# Designing a helical minibinder for a Brachyspira O-linked GlcNAc transferase

The binder covers a mostly helical surface of an O-linked GlcNAc transferase from Brachyspira, where aromatic and aliphatic side chains lie beside polar groups and a cluster of acidic residues. The target sequence may represent one domain of the protein.

Target: MISEENKYFYSALSNIQNKKYDEAIGDLLKVIEIDNDNLDAYHNLARVYYEIKDYDKAIETYNKSIEIYPHDSDTYYYRAEVYMAKKDYDKAIEDLEKAIVKNKAYSDAYYLMSVAYRKKRNIKKLLNI

The starting binder has 77 residues and meets this surface with two helices.

Starting design: MSELEELQRTFIRIARDRIKELREIVDDFERKVERQGEVSASEFEDFMDEVDDAVSGMNHFIRTFRRHLERLLEKEQ

Backbone model:
């Protein structure tokens, strides 16, 4: 028997994959209503906001996740990805450093930080017209 | 259907779709190179960034399923 919470969660993942983002948001809000500490629901909700390019809402959703789980290294990594998309490489690096403090073996965070530094360098090159 | 079986079936379905999407990204770039011979360094960097974004999405998807599996196993305590 699939719980009601998990029925909405699986529906959300399917809707995300099919790019039915309004439906996915509705599903994830239902998951949060049932279990307001479900970290996966916050992460996926923020990911949907990222996919539709509502970066402010993505950040707000990750901020709420951090209020609940301040030591989860993945949340800082995911918020850094949003800052990368906003081209705010300084804030991305700050969050990646926090992710690394929480998980010294977070290889993806080290890699993304190197990308952030490269992007900063490339922006300087493009502006030197 | 059990919770675990639903998780497994959902994972497989989404994984297949993500692999298809990544293939399409690579195929589209291949066609561009075939038409133009050579693309700019900037266009090539944009393609690699698109691949990086797709890989990041796959990692996000896998981490979601790992956490969900952990939650299912905790409930069976």
């Amino acid at each position: 028997m699939i719980s009601e919470e998990n029925k909405y969660f699986y529906s959300a993942l399917s809707n995300i994959q099919n790019k039915k983002y309004d439906e996915a948001i509705g599903d994830l809000l239902k998951v949060i209503e049932i279990d307001n500490d479900n970290l996966d629901a916050y992460h996926n909700l923020a990911r949907v906001y990222y996919e539709i390019k509502d970066y402010d809402k993505a950040i707000e959703t990750y901020n709420k996740s951090i209020e609940i789980y301040p030591h989860d290294s993945d949340t800082y990594y995911y918020r850094a990805e949003v800052y990368m998309a906003k081209k705010d490489y300084d804030k991305a690096i700050e969050d990646l450093e926090k992710a690394i403090v929480k998980n010294k073996a977070y290889s993806d965070a080290y890699y993304l930080m190197s990308v952030a530094y490269r992007k900063k360098r490339n922006i300087k090159k493009l502006l030197n017209i | 259907m059990s919770e675990l079986e639903e998780l497994q079936r959902t994972f497989i379905r989404i994984a297949r779709d993500r692999i298809k999407e990544l293939r399409e990204i690579v195929d589209d770039f291949e066609r561009k190179v075939e038409r133009q011979g050579e693309v700019s360094a900037s266009e090539f960097e944009d393609f690699m960034d698109e691949v990086d974004d797709a890989v990041s999405g796959m990692n996000h998807f896998i981490r979601t399923f790992r956490r969900h599996l952990e939650r299912l196993l905790e409930k069976e305590q």

Every complex here is a computed model, and every binding outcome is a prediction drawn from such models, not a measurement. Each mutant is made from the best design so far and compared with it. Replacements are always in the binder.

1. What happens when E45→M, R67→K and L72→A are made together? Binder R67 lies against target D40 and forms salt bridges with D72 and D74, while binder E45 only grazes target R118, and binder L72 target N6 and Y10. The mutant is a poorer predicted binder and is set aside. Its placement on the target is too uncertain to show new contacts. Lysine may not reproduce arginine's reach across the acidic cluster, but the other replacements could also be responsible.

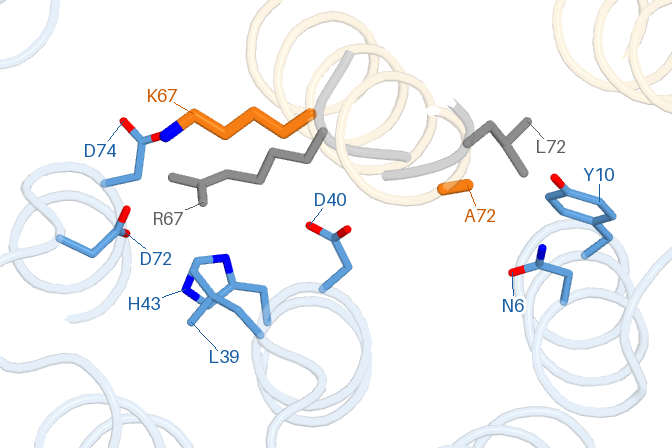
R67→K and L72→A near target N6, Y10, D40, D72 and D74, with old side chains gray, new ones orange and target residues blue. Here and below, any dashes link polar atoms that lie close in one sampled model; the text follows the consensus of the predictions, so the two can differ.

2. Binder E6 rests against target I2 and Y10, and binder D53 only skims target R47 and Y50. How does the pair E6→M and D53→H fare? Predicted affinity rises, and both are carried forward. M6 keeps the same neighbors, while H53 contacts target Y50 and hydrogen-bonds to E51, although binder D49 loses its salt bridge to target K119. Methionine plausibly suits a nonpolar patch better than glutamate, and histidine can donate a hydrogen bond to a carboxylate. This mutant cannot separate their contributions.

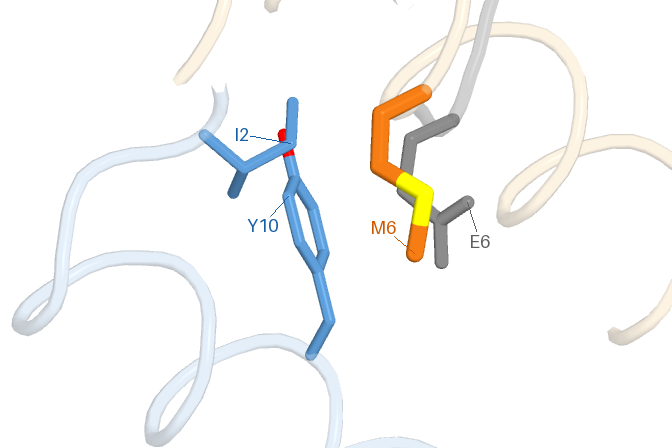
E6→M beside target I2 and Y10.

3. What do E3→Q, I14→V and K75→M do? Binder E3 touches target I2 and N6 and hydrogen-bonds to N6 and the S3 backbone. Binder I14 sits against target L13 and Q17, and binder K75 pairs with target E5. The combination is expected to reduce affinity and is dropped. No reliable bound arrangement emerges, so the cause is open: a weaker hydrogen-bond acceptor, a smaller nonpolar side chain and a missing positive charge are all candidates.

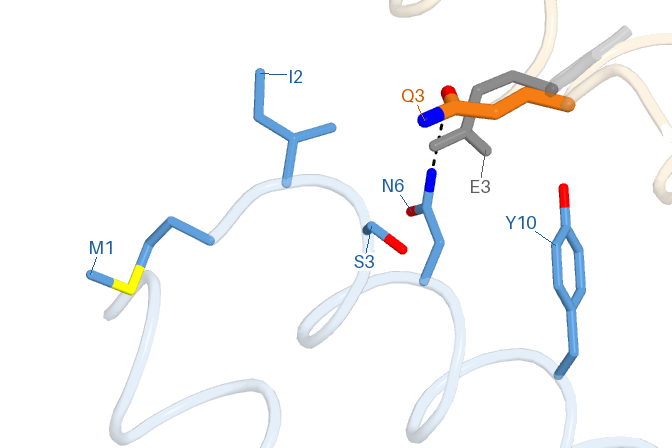
E3→Q with target I2, S3, N6 and Y10.

4. Binder M1 makes a backbone hydrogen bond with target M1, and binder R71 forms salt bridges with target E5 and D35 while touching N38. What follows from M1→L with R71→F? The result is a predicted loss, and neither stays. The model cannot place this mutant with confidence. Position 71 is the likelier cause, since leucine retains the backbone groups of methionine, whereas phenylalanine offers no charge to the acids.

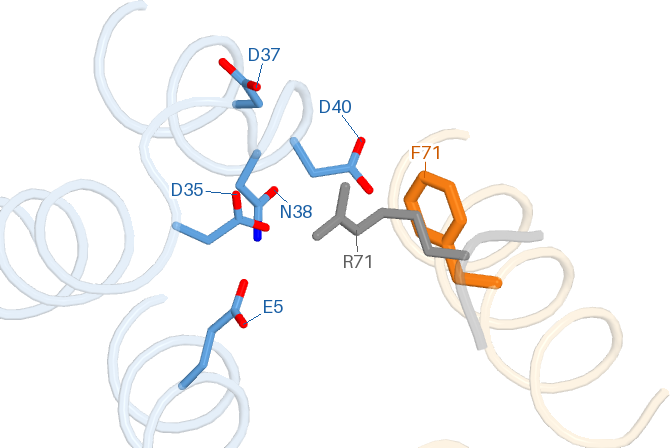
R71→F near target E5, D35 and N38.

5. How does the design respond to E21→K, S56→H and F65→V? Binder E21 hydrogen-bonds to target Q17, binder S56 does so to target E81, and binder F65 leans on target L13. Predicted affinity is about the same, so the best design so far stands. H56 keeps the bond to E81, K21 scarcely reaches Q17, and V65 has no lasting contact. New hydrogen bonds from the binder's first helix to target Y10, S14 and Q17 may offset these losses and others nearby.

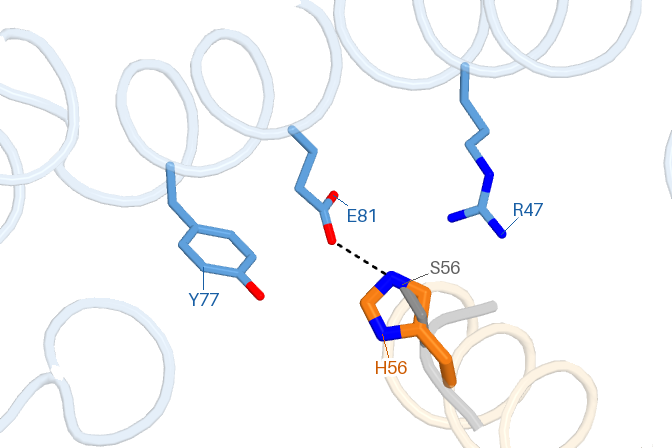
S56→H among target R47, Y77 and E81.

6. Binder R18 hydrogen-bonds to target Q17, binder R63 pairs with target D74, and binder R71 pairs with target E5 and D35. What is the effect of R18→N, R63→L and R71→K? This mutant is far inferior by the score and is discarded. It has no dependable modeled position on the target. Leucine cannot form the salt bridge to D74, which may matter, but with three arginines replaced at once the loss cannot be assigned to any one.

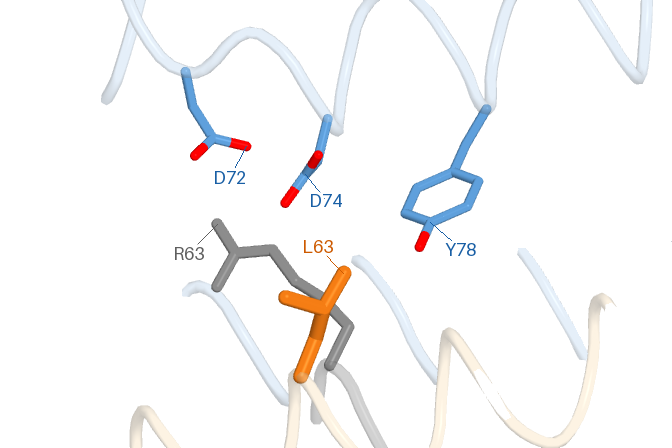
R63→L near target D72, D74 and Y78.

7. What comes of T64→V with H68→F? Binder T64 touches target F9 and L13 and hydrogen-bonds to N44. Binder H68 lies against target F9 and Y10, with a hydrogen bond to Y10 and another from its backbone to target D40. Predicted affinity falls sharply, and the pair is rejected. The resulting complex is too uncertain to interpret. Both replacements roughly preserve shape while removing polar atoms, which suggests that hydrogen bonding matters at one or both positions despite the nonpolar neighbors.

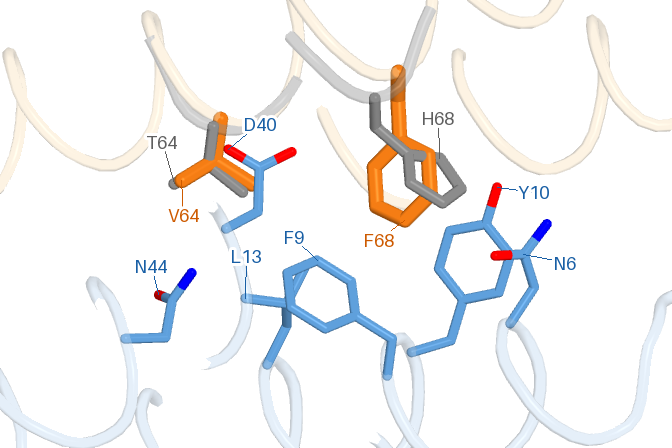
T64→V and H68→F with target F9, Y10, L13, D40 and N44.

8. Binder L7 rests on target Y10. What does L7→A do by itself? The mutant is a far better predicted binder and becomes the best design so far. A7 still touches Y10. Further along the helix, binder R13 gains a hydrogen bond to target S14, and binder D17 and R18 make new contacts with target Q17. Meanwhile binder T64 loses its contacts with target F9 and N44. The smaller side chain may let the first helix settle more comfortably against the target, though this exchange of contacts does not fully explain so large a gain.

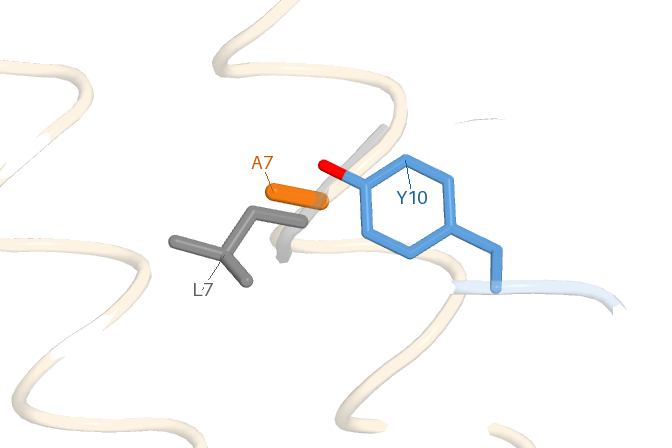
L7→A beside target Y10.

9. How do R67→I and L72→R compare with the best design so far? Binder R67 now touches target L39, forms salt bridges with D40 and D74, and hydrogen-bonds to H43. Binder L72 only brushes target N6 and Y10. A large predicted loss follows, and neither is kept. I67 makes only glancing contact with L39 and D40, and R72 hardly reaches N6. The vanished charged contacts at position 67 are the likeliest explanation, and a new salt bridge from binder K75 to target D35 apparently does not compensate.

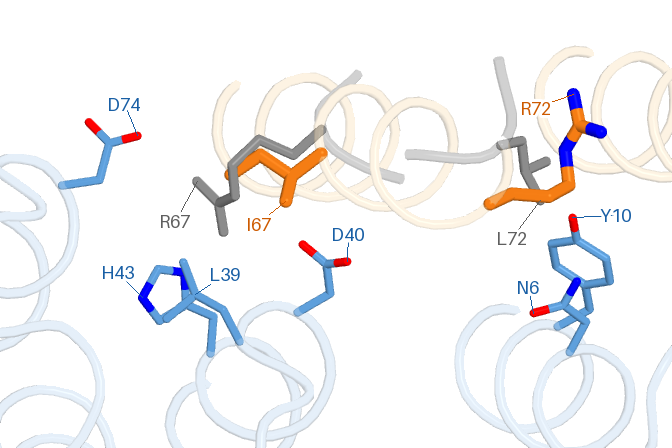
R67→I and L72→R near target N6, Y10, L39, D40, H43 and D74.

10. Binder T10 touches target Y10, and binder R63 pairs with target D74 and D108 while lying against Y106. What results from T10→I with R63→E? The mutant is inferior by the score and goes no further. I10 retains the Y10 contact, but E63 puts a negative charge close to D74. Trading attraction for repulsion probably contributes, although the first helix also loses hydrogen bonds to target S3, S14 and Q17.

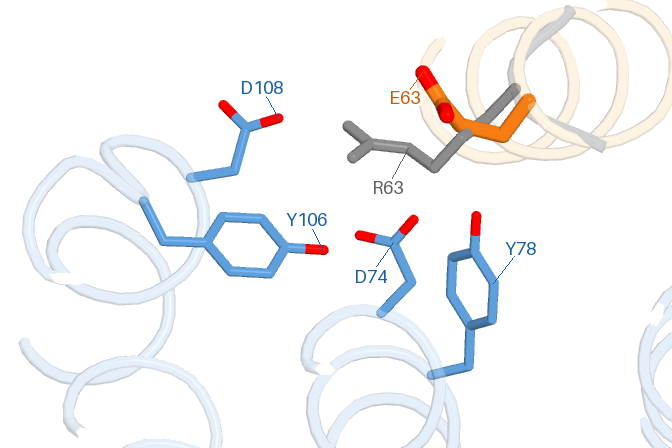
R63→E with target D74, Y78, Y106 and D108.

11. What about G57→M with R63→K? Binder G57 has only slight contact with target R47, and binder R63 still engages target D74, Y106 and D108. These replacements are expected to enhance affinity, and both are adopted. M57 lies against target R47 and E51, while K63 keeps the salt bridge to D74 and hydrogen-bonds to Y106. Methionine probably fills space beside those long target side chains and favors a helix more than glycine does, while lysine preserves the positive charge. Either or both could account for the gain.

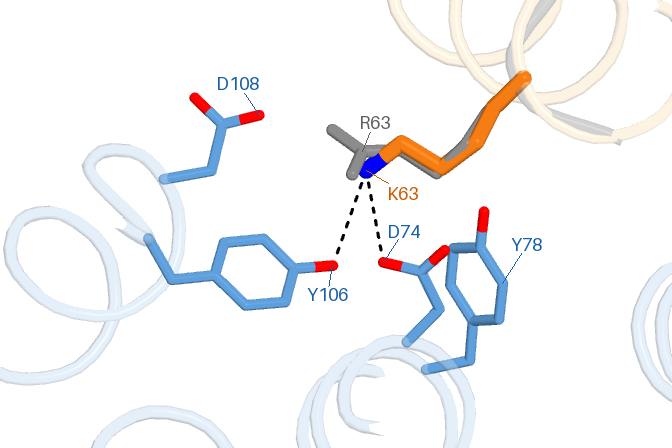
R63→K with target D74, Y78, Y106 and D108.

12. Binder K63 pairs with target D74 and hydrogen-bonds to Y106, while binder R67 touches target L39 and pairs with D40 and D74. How does K63→D with R67→K turn out? It is a much poorer predicted binder, and the best design so far is unchanged. D63 hydrogen-bonds to target Y78 but sits near the like charge of D74. K67 retains the bridge to D74 and loses L39 and D40. Repulsion and a less extensive hold on the acidic cluster may both be involved.

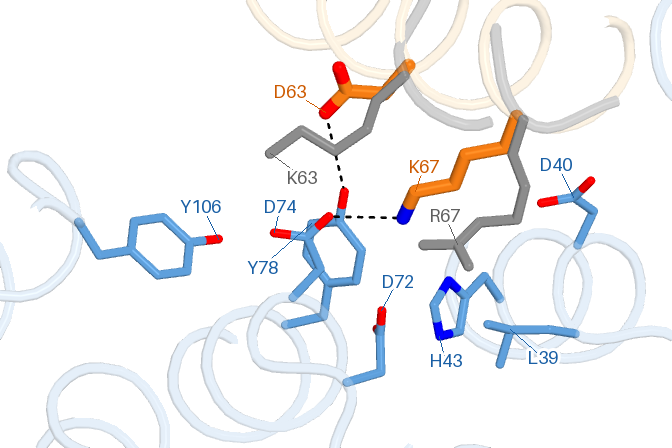
K63→D and R67→K near target L39, D40, D74, Y78 and Y106.

13. Binder H53 hydrogen-bonds to target E51. What happens if H53→D alone restores the starting residue? Predicted affinity drops steeply, so histidine stays. D53 makes no persistent contact with the target, probably because aspartate cannot donate the hydrogen bond and carries the same charge as E51. This isolates the value of H53 in the present design and suggests that it contributed to the gain in mutant 2.

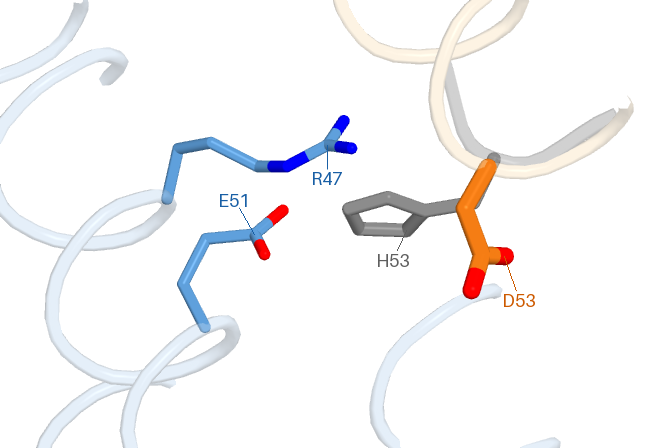
H53→D near target R47 and E51.

14. What is the combined effect of A15→S, D17→G and H60→L? Binder A15 has no regular target contact, binder D17 touches target Q17, and binder H60 sits among target H43, N44, R47 and Y78. There is a predicted gain, and all three are carried forward. S15 still makes no steady contact, G17 hydrogen-bonds to Q17 through its backbone, and L60 lies against R47 and Y78. Binder E21 loses its bond to target Q17. Leucine may suit the tyrosine ring and the hydrocarbon stem of arginine, but no replacement here can be credited individually.

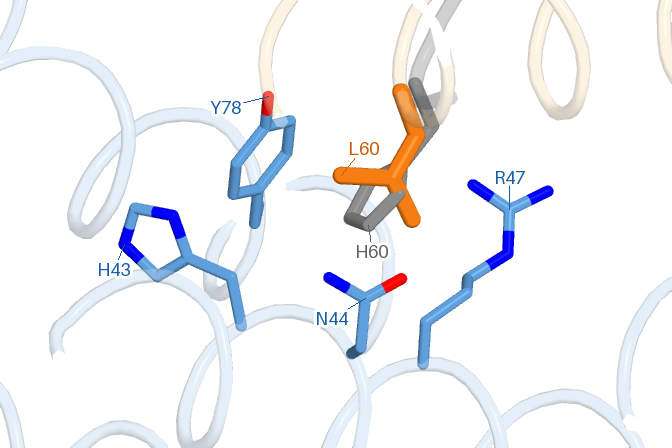
H60→L among target H43, N44, R47 and Y78.

15. Binder R18 rests against target Q17, and binder T64 touches target F9, L13 and D40 and hydrogen-bonds to N44. How do R18→T and T64→R perform? Together they are expected to reduce affinity, and they are not retained. T18 hydrogen-bonds to Q17, while R64 contacts target H43 and Y78 instead of threonine's partners. Arginine may be too long for the space beside F9 and L13, although position 18 could share the blame.

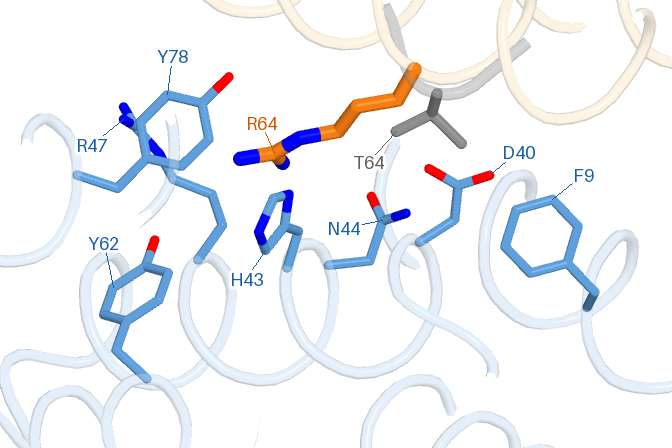
T64→R with target F9, D40, H43, N44 and Y78.

16. What does R18→T do when paired with I14→E? Binder I14 lies against target L13, S14 and Q17, and binder R18 against target Q17. This mutant is a poorer predicted binder and is left behind. T18 again hydrogen-bonds to Q17, and E14 touches S14 and Q17 but loses L13. A carboxylate is plausibly a poor substitute for isoleucine beside that leucine. However, R18→T appears in both this mutant and the previous one, so it may carry a cost of its own.

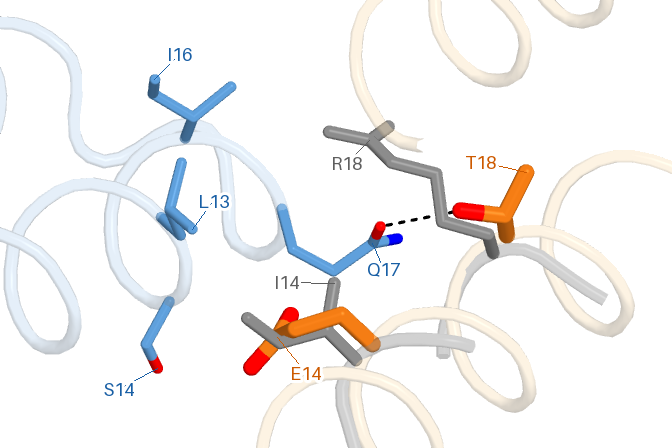
I14→E and R18→T beside target L13, S14, I16 and Q17.

17. Binder K63 touches target D74 and forms a salt bridge with it. What does K63→E do on its own? Predicted affinity falls, and lysine is kept. E63 loses the bridge and only grazes target D40, while binder R67 loses contact with target L39. This single replacement supports a preference for positive charge at position 63, in keeping with the mutants that placed leucine, glutamate or aspartate there.

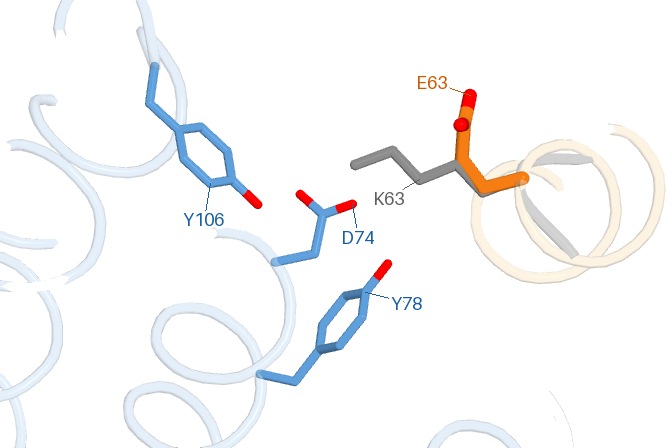
K63→E near target D74, Y78 and Y106.

The best design overall is mutant 14, which carries E6→M, L7→A, A15→S, D17→G, D53→H, G57→M, H60→L and R63→K. It is a far better predicted binder than the starting design, and its interface is modeled with confidence.

Final design: MSELEMAQRTFIRISRGRIKELREIVDDFERKVERQGEVSASEFEDFMDEVDHAVSMMNLFIKTFRRHLERLLEKEQ

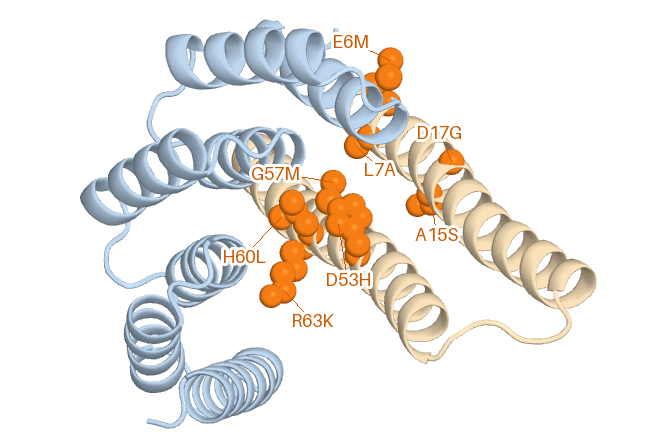
The whole final complex, with the target pale blue, the binder pale orange and side chains that differ from the start shown as orange spheres.

What this target appears to want is close nonpolar contact supported by specific polar partners. On the binder's first helix, the predictions favor small alanine over leucine at position 7, against target Y10. They are also consistent with nonpolar M6 beside target I2 and Y10, and I14 beside target L13, though neither is tested alone.

On the second helix, the clearest predicted preferences are histidine at position 53, hydrogen-bonding to target E51, and a positive side chain at position 63, facing target D74. Evidence from combined replacements favors keeping arginines at 67 and 71 for target D40, D74 and D35, and compact, hydrogen-bonding T64 and H68 beside target F9, Y10 and N44. It also supports nonpolar M57 and L60 along target R47, E51 and Y78.

The predictions argue most directly against acidic residues at binder positions 53 and 63. More tentatively, they advise against nonpolar substitutes at 67 and 71, a long side chain at 64, and removing the polar groups from 64 and 68 together.